Mutating a minibinder against rose autophagy-related protein 11

The binder covered a largely helical surface of autophagy-related protein 11 (isoform X1) from Rosa chinensis, where a strip of leucines, valines, methionines and phenylalanines was bordered by arginines.

Target sequence: MRQAWELDTNRKLLDESQMNCAHLENCLHEAREEAQTHLFAADRRASEYSALRASAVKMRGLFERLRSCVNAQGMTGFVESLRSLAQSLGKWSTLACFHWLRILRKHRSL

Starting binder, 91 residues: MELKKFLKKAKKKKNKEEIKKGMNVVIDEGIRISEEIIKELDKPHPTEYDEKKVLKKRKFIPPIVYLLLYLFMKLDSNEDDDEEFLEEIFE

Predicted structure:
Amino acid sequence: MRQAWELDTNRKLLDESQMNCAHLENCLHEAREEAQTHLFAADRRASEYSALRASAVKMRGLFERLRSCVNAQGMTGFVESLRSLAQSLGKWSTLACFHWLRILRKHRSL
Amino acid sequence: MELKKFLKKAKKKKNKEEIKKGMNVVIDEGIRISEEIIKELDKPHPTEYDEKKVLKKRKFIPPIVYLLLYLFMKLDSNEDDDEEFLEEIFE
Repeated sequence: MRQAWELDTNRKLLDESQMNCAHLENCLHEAREEAQTHLFAADRRASEYSALRASAVKMRGLFERLRSCVNAQGMTGFVESLRSLAQSLGKWSTLACFHWLRILRKHRSL
Repeated sequence: MELKKFLKKAKKKKNKEEIKKGMNVVIDEGIRISEEIIKELDKPHPTEYDEKKVLKKRKFIPPIVYLLLYLFMKLDSNEDDDEEFLEEIFE
């Protein structure tokens, strides 16, 4: 009688522990899925920041070339640098089209 | 007549130097904004708030480019092609 009661009690405790393990395994799986989602988002943000930084470095270089053109009294490179700067802002920028057409007609045989 | 022609040349040269000074101020502002963007992106752990700050700063670059175009056109204005050029753009 006492031994039968102890076997039944131990079986209930084992069943409860197995249910808790299954719950924890599911929680761990869900946490891993969420962590993976955050890793993908972080990698995408890092790529976007790298592109923004590269664009800013390019813009700084183009402005420095513009300053050199103004100070050296040689304006040929100024027009090309200004066009490149406008193009780096967008493919269909109205400003880029305005710069390009004016520059080509007035100062280039293109 | 000779003196009047000489004074007109001197005034024209002074105006071009003032335009070039303005161009340098605008260019230096473009450099400053570009360096600020790089500095924000060089932080160890940039956030979405830092990205929004960068995009805000980047919005000032198109007006700077437009202003430089305007100053270049004033500096190089020996013929009046501006209206013709604008008409071709907005066809």

Binder helix 1 ran along the target from Y49 to N71, while helix 2 lay over target F63, F78 and L82. All structures and binding effects described here were computed, not measured. Residues belong to the binder unless identified as the target's, and the starting design served as the first lead.

1. D76Q replaced a helix 2 aspartate that hydrogen-bonded to target H107. The predicted interaction kept the strength of the current lead. The binder shifted and Q76 only grazed target M75 and R108, suggesting that the hydrogen bond was dispensable.

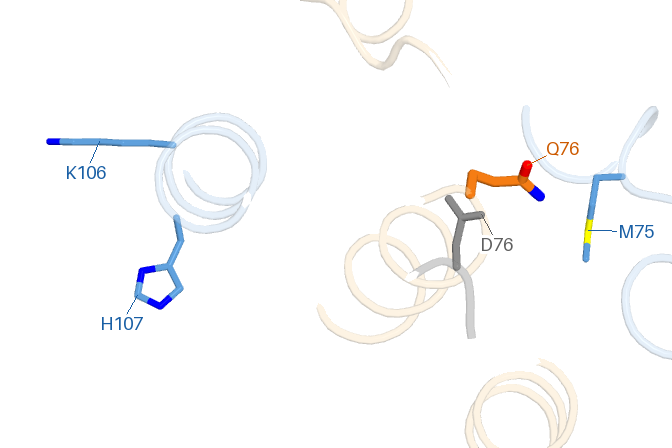
D76Q with target M75, K106 and H107, showing the old side chain in gray, the new in orange and target residues in blue. Dashes in these pictures mark polar contacts in a single prediction; some don't hold up in repeat predictions, and the text doesn't count them.

2. L41A/P46Q/E48L/L68T altered L41, which rested on target Y49, L52 and R53, and L68, on target F63 and L82. In the loop, P46 met target Y49 and E48 brushed target R45 and Y49. Predicted binding was worse than the current lead's. In a shifted pose, A41 kept only target R53, Q46 lost contact and T68 met target F63 and L66. Shrinking both leucines probably cost hydrophobic burial, though neither was tested alone.

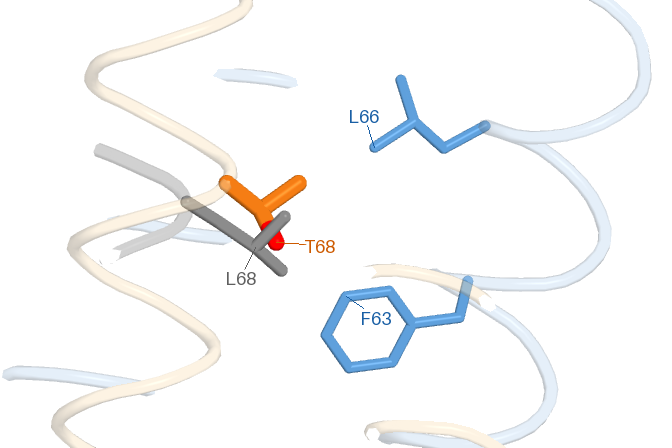
L68T with target F63 and L66, the old binder superposed on the new pose.

3. I38V/E51D/L68A/L86I trimmed I38 (on target A56, V57 and R60), E51 (by target E48 and Y49) and L68 (on target F63 and L82); L86 had no stable contact. Against the current lead, modelled binding was judged far worse. No reliable complex emerged, so lost packing along both helices was only a plausible explanation.

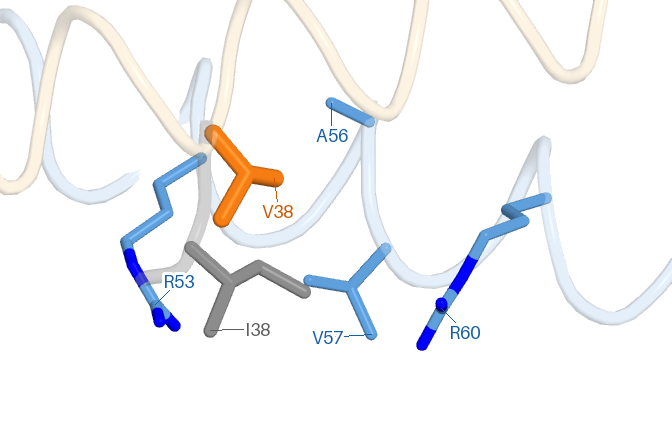
I38V with target R53, A56, V57 and R60.

4. T47S/P62A/Y66V/F85P changed T47, which had a backbone hydrogen bond to target Y49, P62 on target L89, Y66 grazing target L95, and the unengaged F85. The computed interaction was about as strong as the current lead's. The binder moved, seating V66 against target C97, W100, L101 and L104 while the loop released target Y49. Gains and losses may have cancelled.

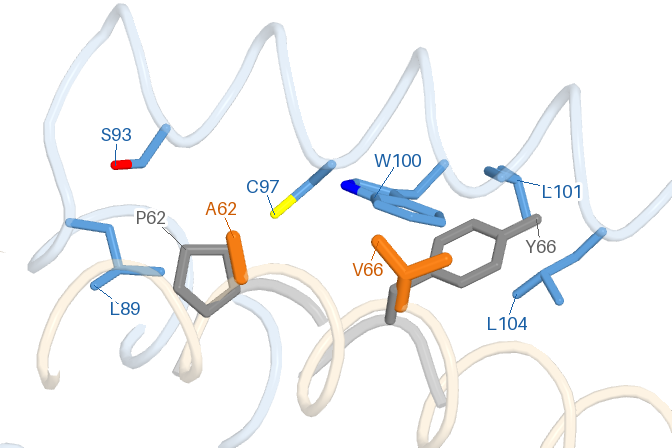
Y66V and P62A with target L89, S93, C97, W100, L101 and L104, the old binder superposed on the new pose.

5. P46V/E51R/L69I/F85P involved P46 on target Y49, E51 near the like-charged target E48, L69 on target L82, and again F85. Expected binding was on par with the current lead. R51 formed a salt bridge with target E48 and I69 retained target L82, but T47 lost its hydrogen bond and V65 some packing, perhaps offsetting the better charge pairing.

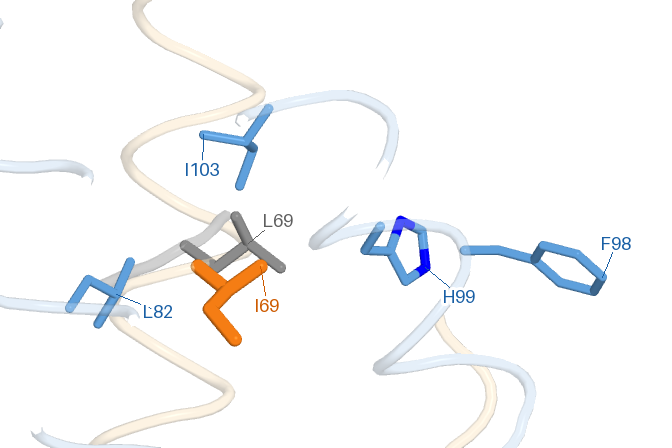
L69I with target L82, F98, H99 and I103.

6. F85L exchanged a helix 3 ring that had no lasting target contact. Predicted binding was judged equivalent to the current lead's. L85 merely skimmed target H107, apparently too little to matter.

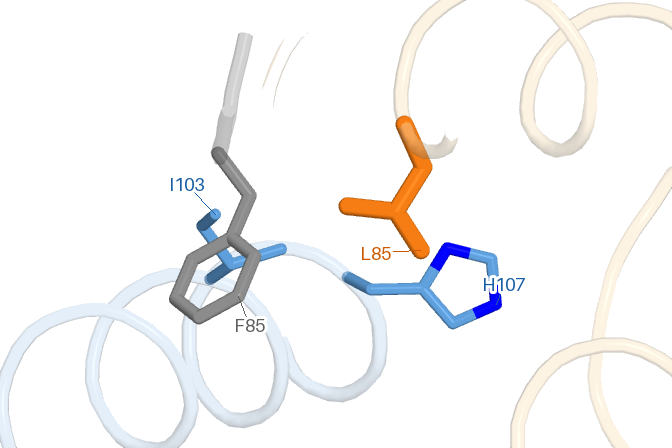
F85L with target I103 and H107, the old binder superposed on the new pose.

7. E48K/L69I/F72A/F85L reversed a charge near target R45, repeated two earlier mutations, and removed a ring lying on target M75, F78 and V79. The modelled interaction held level with the current lead. In a shifted pose, A72 kept only target F78 and K48 sat near the like-charged target R45. New packing may have compensated: I69 on target L101, L85 on target V79, and Y66 on target C97 and W100.

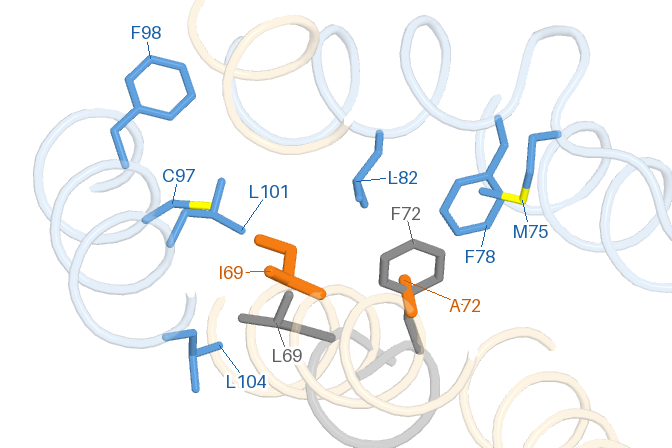
L69I and F72A with target M75, F78, L82, C97, F98, L101 and L104.

8. G30M/I64W/L68Y/D76W enlarged three residues around target F63, along with the aspartate bonded to target H107. Computed binding fell below the current lead's. M30 reached target F63 and W76 met target Q73 and M75, but the binder moved, and W64 and Y68 lost stable contact. The combined bulk probably crowded this patch.

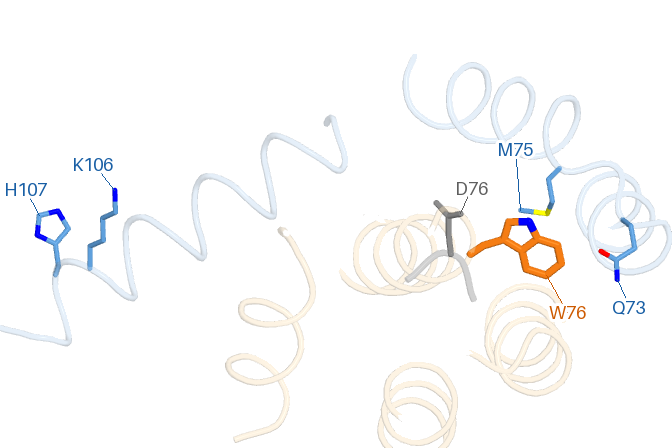
D76W with target Q73, M75, K106 and H107.

9. Y70F took the hydroxyl from a helix 2 tyrosine with no settled target contact. Its predicted binding was rated equal to the current lead's. F70 lay against target L104 and L110, evidently adding little on its own.

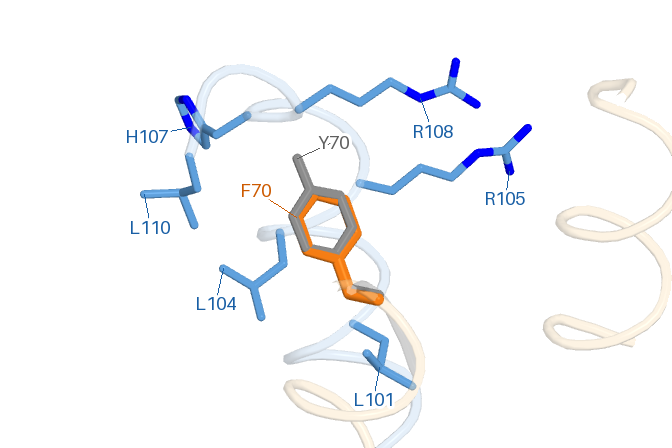
Y70F with target L101, L104, R105, H107, R108 and L110, the old binder superposed on the new pose.

10. R58F/Y66A/Y70F/D76Q replaced R58, hydrogen-bonded to target S55 and the backbone of target S88, and Y66, grazing target L95, alongside the mutations of mutants 1 and 9. The predicted interaction gained strength over the current lead, and all four mutations were carried forward. In the new pose, F58 nestled among target L52, A56, M59 and W92, A66 met target W100, F70 met target L104, and Q76 made no stable contact. A ring plausibly suited that nonpolar patch better than arginine, and alanine may have let helix 2 approach. Y70F and D76Q had each been neutral alone, pointing toward the other mutations or the combination.

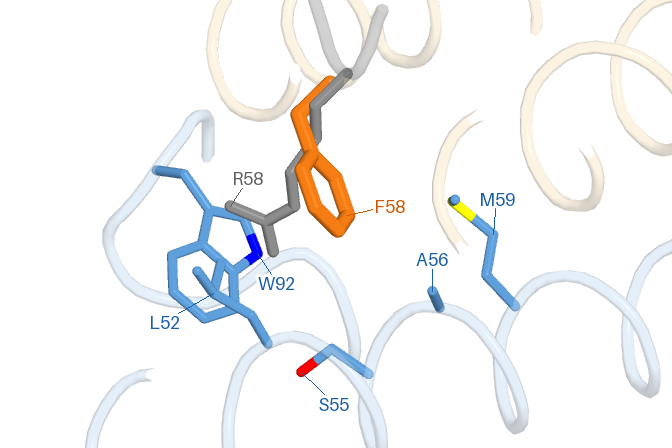
R58F with target L52, S55, A56, M59 and W92, the old binder superposed on the new pose.

11. I27W/G30Q/I38Q/I61F changed three residues bordering target F63, plus I38 on target A56, V57 and R60. Modelled binding was far worse than the current lead's. W27, Q30 and F61 all touched target F63, but the pose shifted, Q38 disengaged, and K20 and M23 lost packing. Extra bulk and a polar residue at 38 probably unseated helix 1.

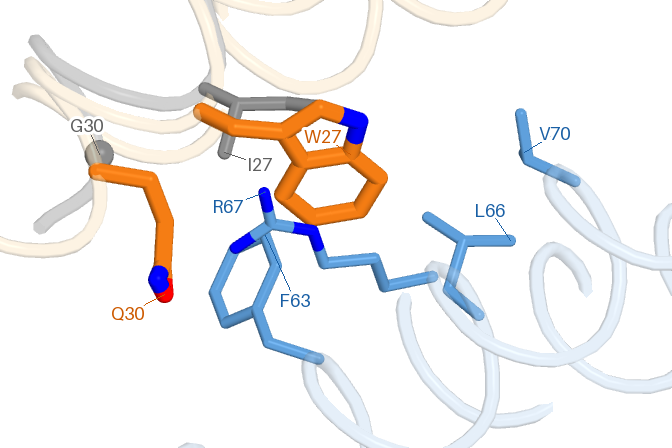
I27W and G30Q with target F63, L66, R67 and V70, the old binder superposed on the new pose.

12. M23W replaced a helix 1 methionine tucked against target V70, M75 and F78. Beside the current lead, its computed binding was judged far worse. W23 retained target V70 and F78, but both it and binder L75 lost target M75. The rigid indole presumably fitted less well than flexible methionine, although the contacts hardly explained so large a drop.

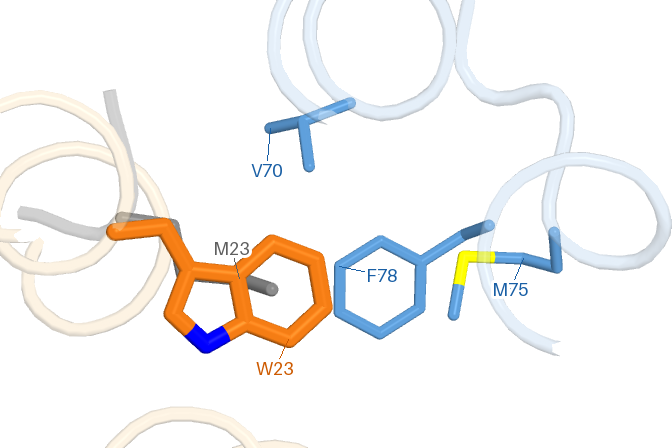
M23W with target V70, M75 and F78.

13. M23Y/L41F/I61R/I89H altered that same methionine, L41 on target Y49, L52 and R53, I61 on target M59, F63 and L89, and I89, which brushed target W100. The predicted interaction lost much strength against the current lead, and the binder could not be placed reliably. Burying a charge at 61 and putting another aromatic at 23 were both suspects.

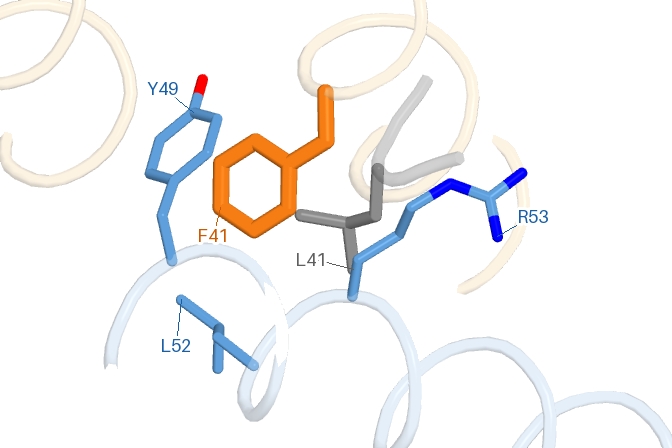
L41F with target Y49, L52 and R53.

14. L69I moved the branch point of a helix 2 side chain touching target L82 and L104. Predicted binding was better than the current lead's, and the mutation was kept. I69 lay on target L82 and L101, A66 added target C97 and L101, and K20 reached target M75, suggesting a snugger fit. In mutants 5 and 7, companion mutations or the earlier background may have hidden this benefit.

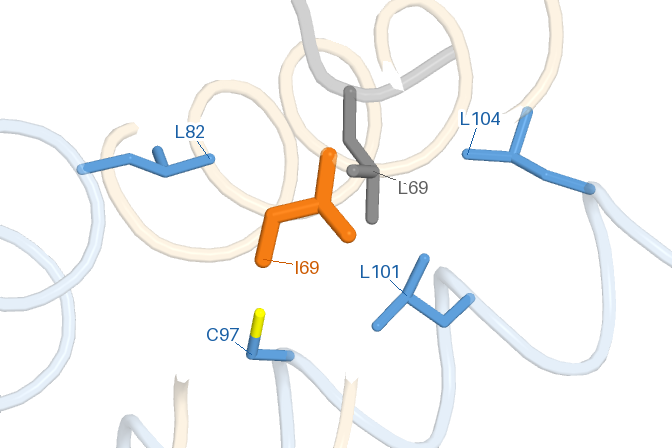
L69I with target L82, C97, L101 and L104.

15. L41K/P63V/I89M/E91T changed L41 (on target Y49, L52 and R53), P63 (on target W100), I89 (on target L82 and R83) and E91 (salt-bridged to target R83). Modelled binding was judged worse than the current lead's. K41 lost target L52 and the backbone hydrogen bond to target Y49, V63 and T91 disengaged, and M89 moved to target W100 and I103. The cost was possibly spread over several sites.

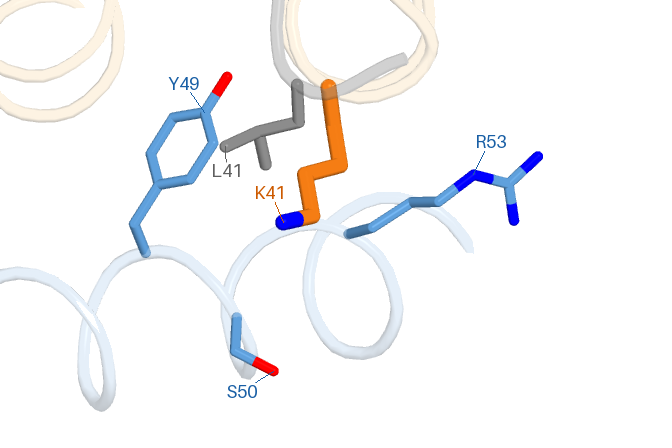
L41K with target Y49, S50 and R53, the old binder superposed on the new pose.

16. T47W/A66V/L67M/F72M involved T47 (grazing target R45), A66 (on target C97, W100 and L101), L67 (on target L104) and F72 (on target M75, F78 and V79). The computed interaction weakened relative to the current lead. W47 and M67 had no stable partners, V66 lost target W100 and M72 lost target V79. Thinner packing along helix 2 seemed the likely cause, though valine at 66 and alanine at 72 had been tolerated in earlier combinations.

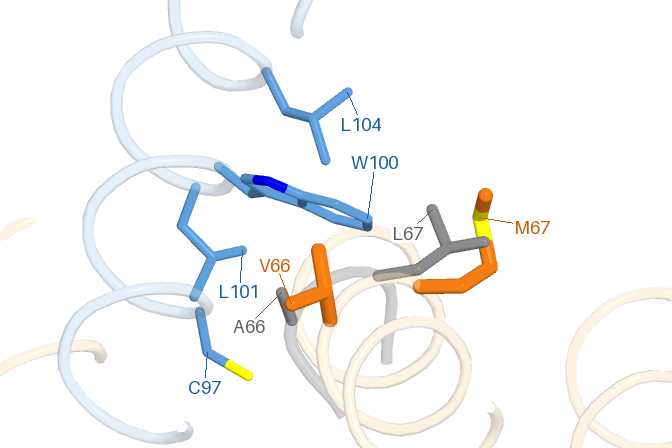
A66V and L67M with target C97, W100, L101 and L104.

17. G30D/I37F/F72V/E79R changed G30 beside target F63, I37 on target A56, F72 on target M75, F78 and V79, and E79, salt-bridged to target R108. Expected binding was far worse than the current lead's, with no dependable pose to inspect. A carboxylate beside a nonpolar ring and an arginine facing another arginine were plausible liabilities.

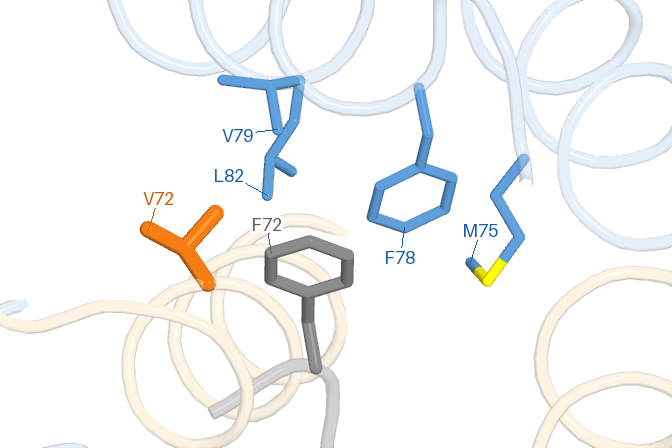
F72V with target M75, F78, V79 and L82, the mutant superposed on the earlier pose.

The best design was mutant 14, carrying R58F/Y66A/L69I/Y70F/D76Q and predicted to bind better than the start.

Final binder: MELKKFLKKAKKKKNKEEIKKGMNVVIDEGIRISEEIIKELDKPHPTEYDEKKVLKKFKFIPPIVALLIFLFMKLQSNEDDDEEFLEEIFE

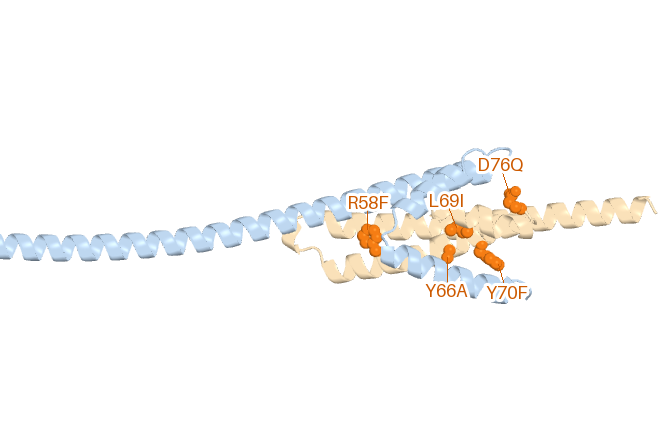
The final complex, with the target pale blue, the binder pale orange and side chains that differ from the start as orange spheres.

The predictions favored a closely fitted hydrophobic core with charge pairs at its edges. On helix 1, that meant flexible methionine at 23 and aliphatic residues at 27, 31, 37, 38 and 41. On helix 2, it meant phenylalanine at 58 against target L52, A56 and M59, aliphatic residues at 61, 64 and 68, and small A66 with branched I69 against target L101, flanked by F70 and F72. Helix 3 added nonpolar packing through I89 and F90. Acidic D28, D42, E79, D82, E83 and E91 paired with target arginines, though none was tested alone. The predictions disfavored tryptophan at 23, and also combinations that put bulk or charge around target F63, shrank or made polar the residues at 38, 41 and 68, or removed acids facing target R83 and R108.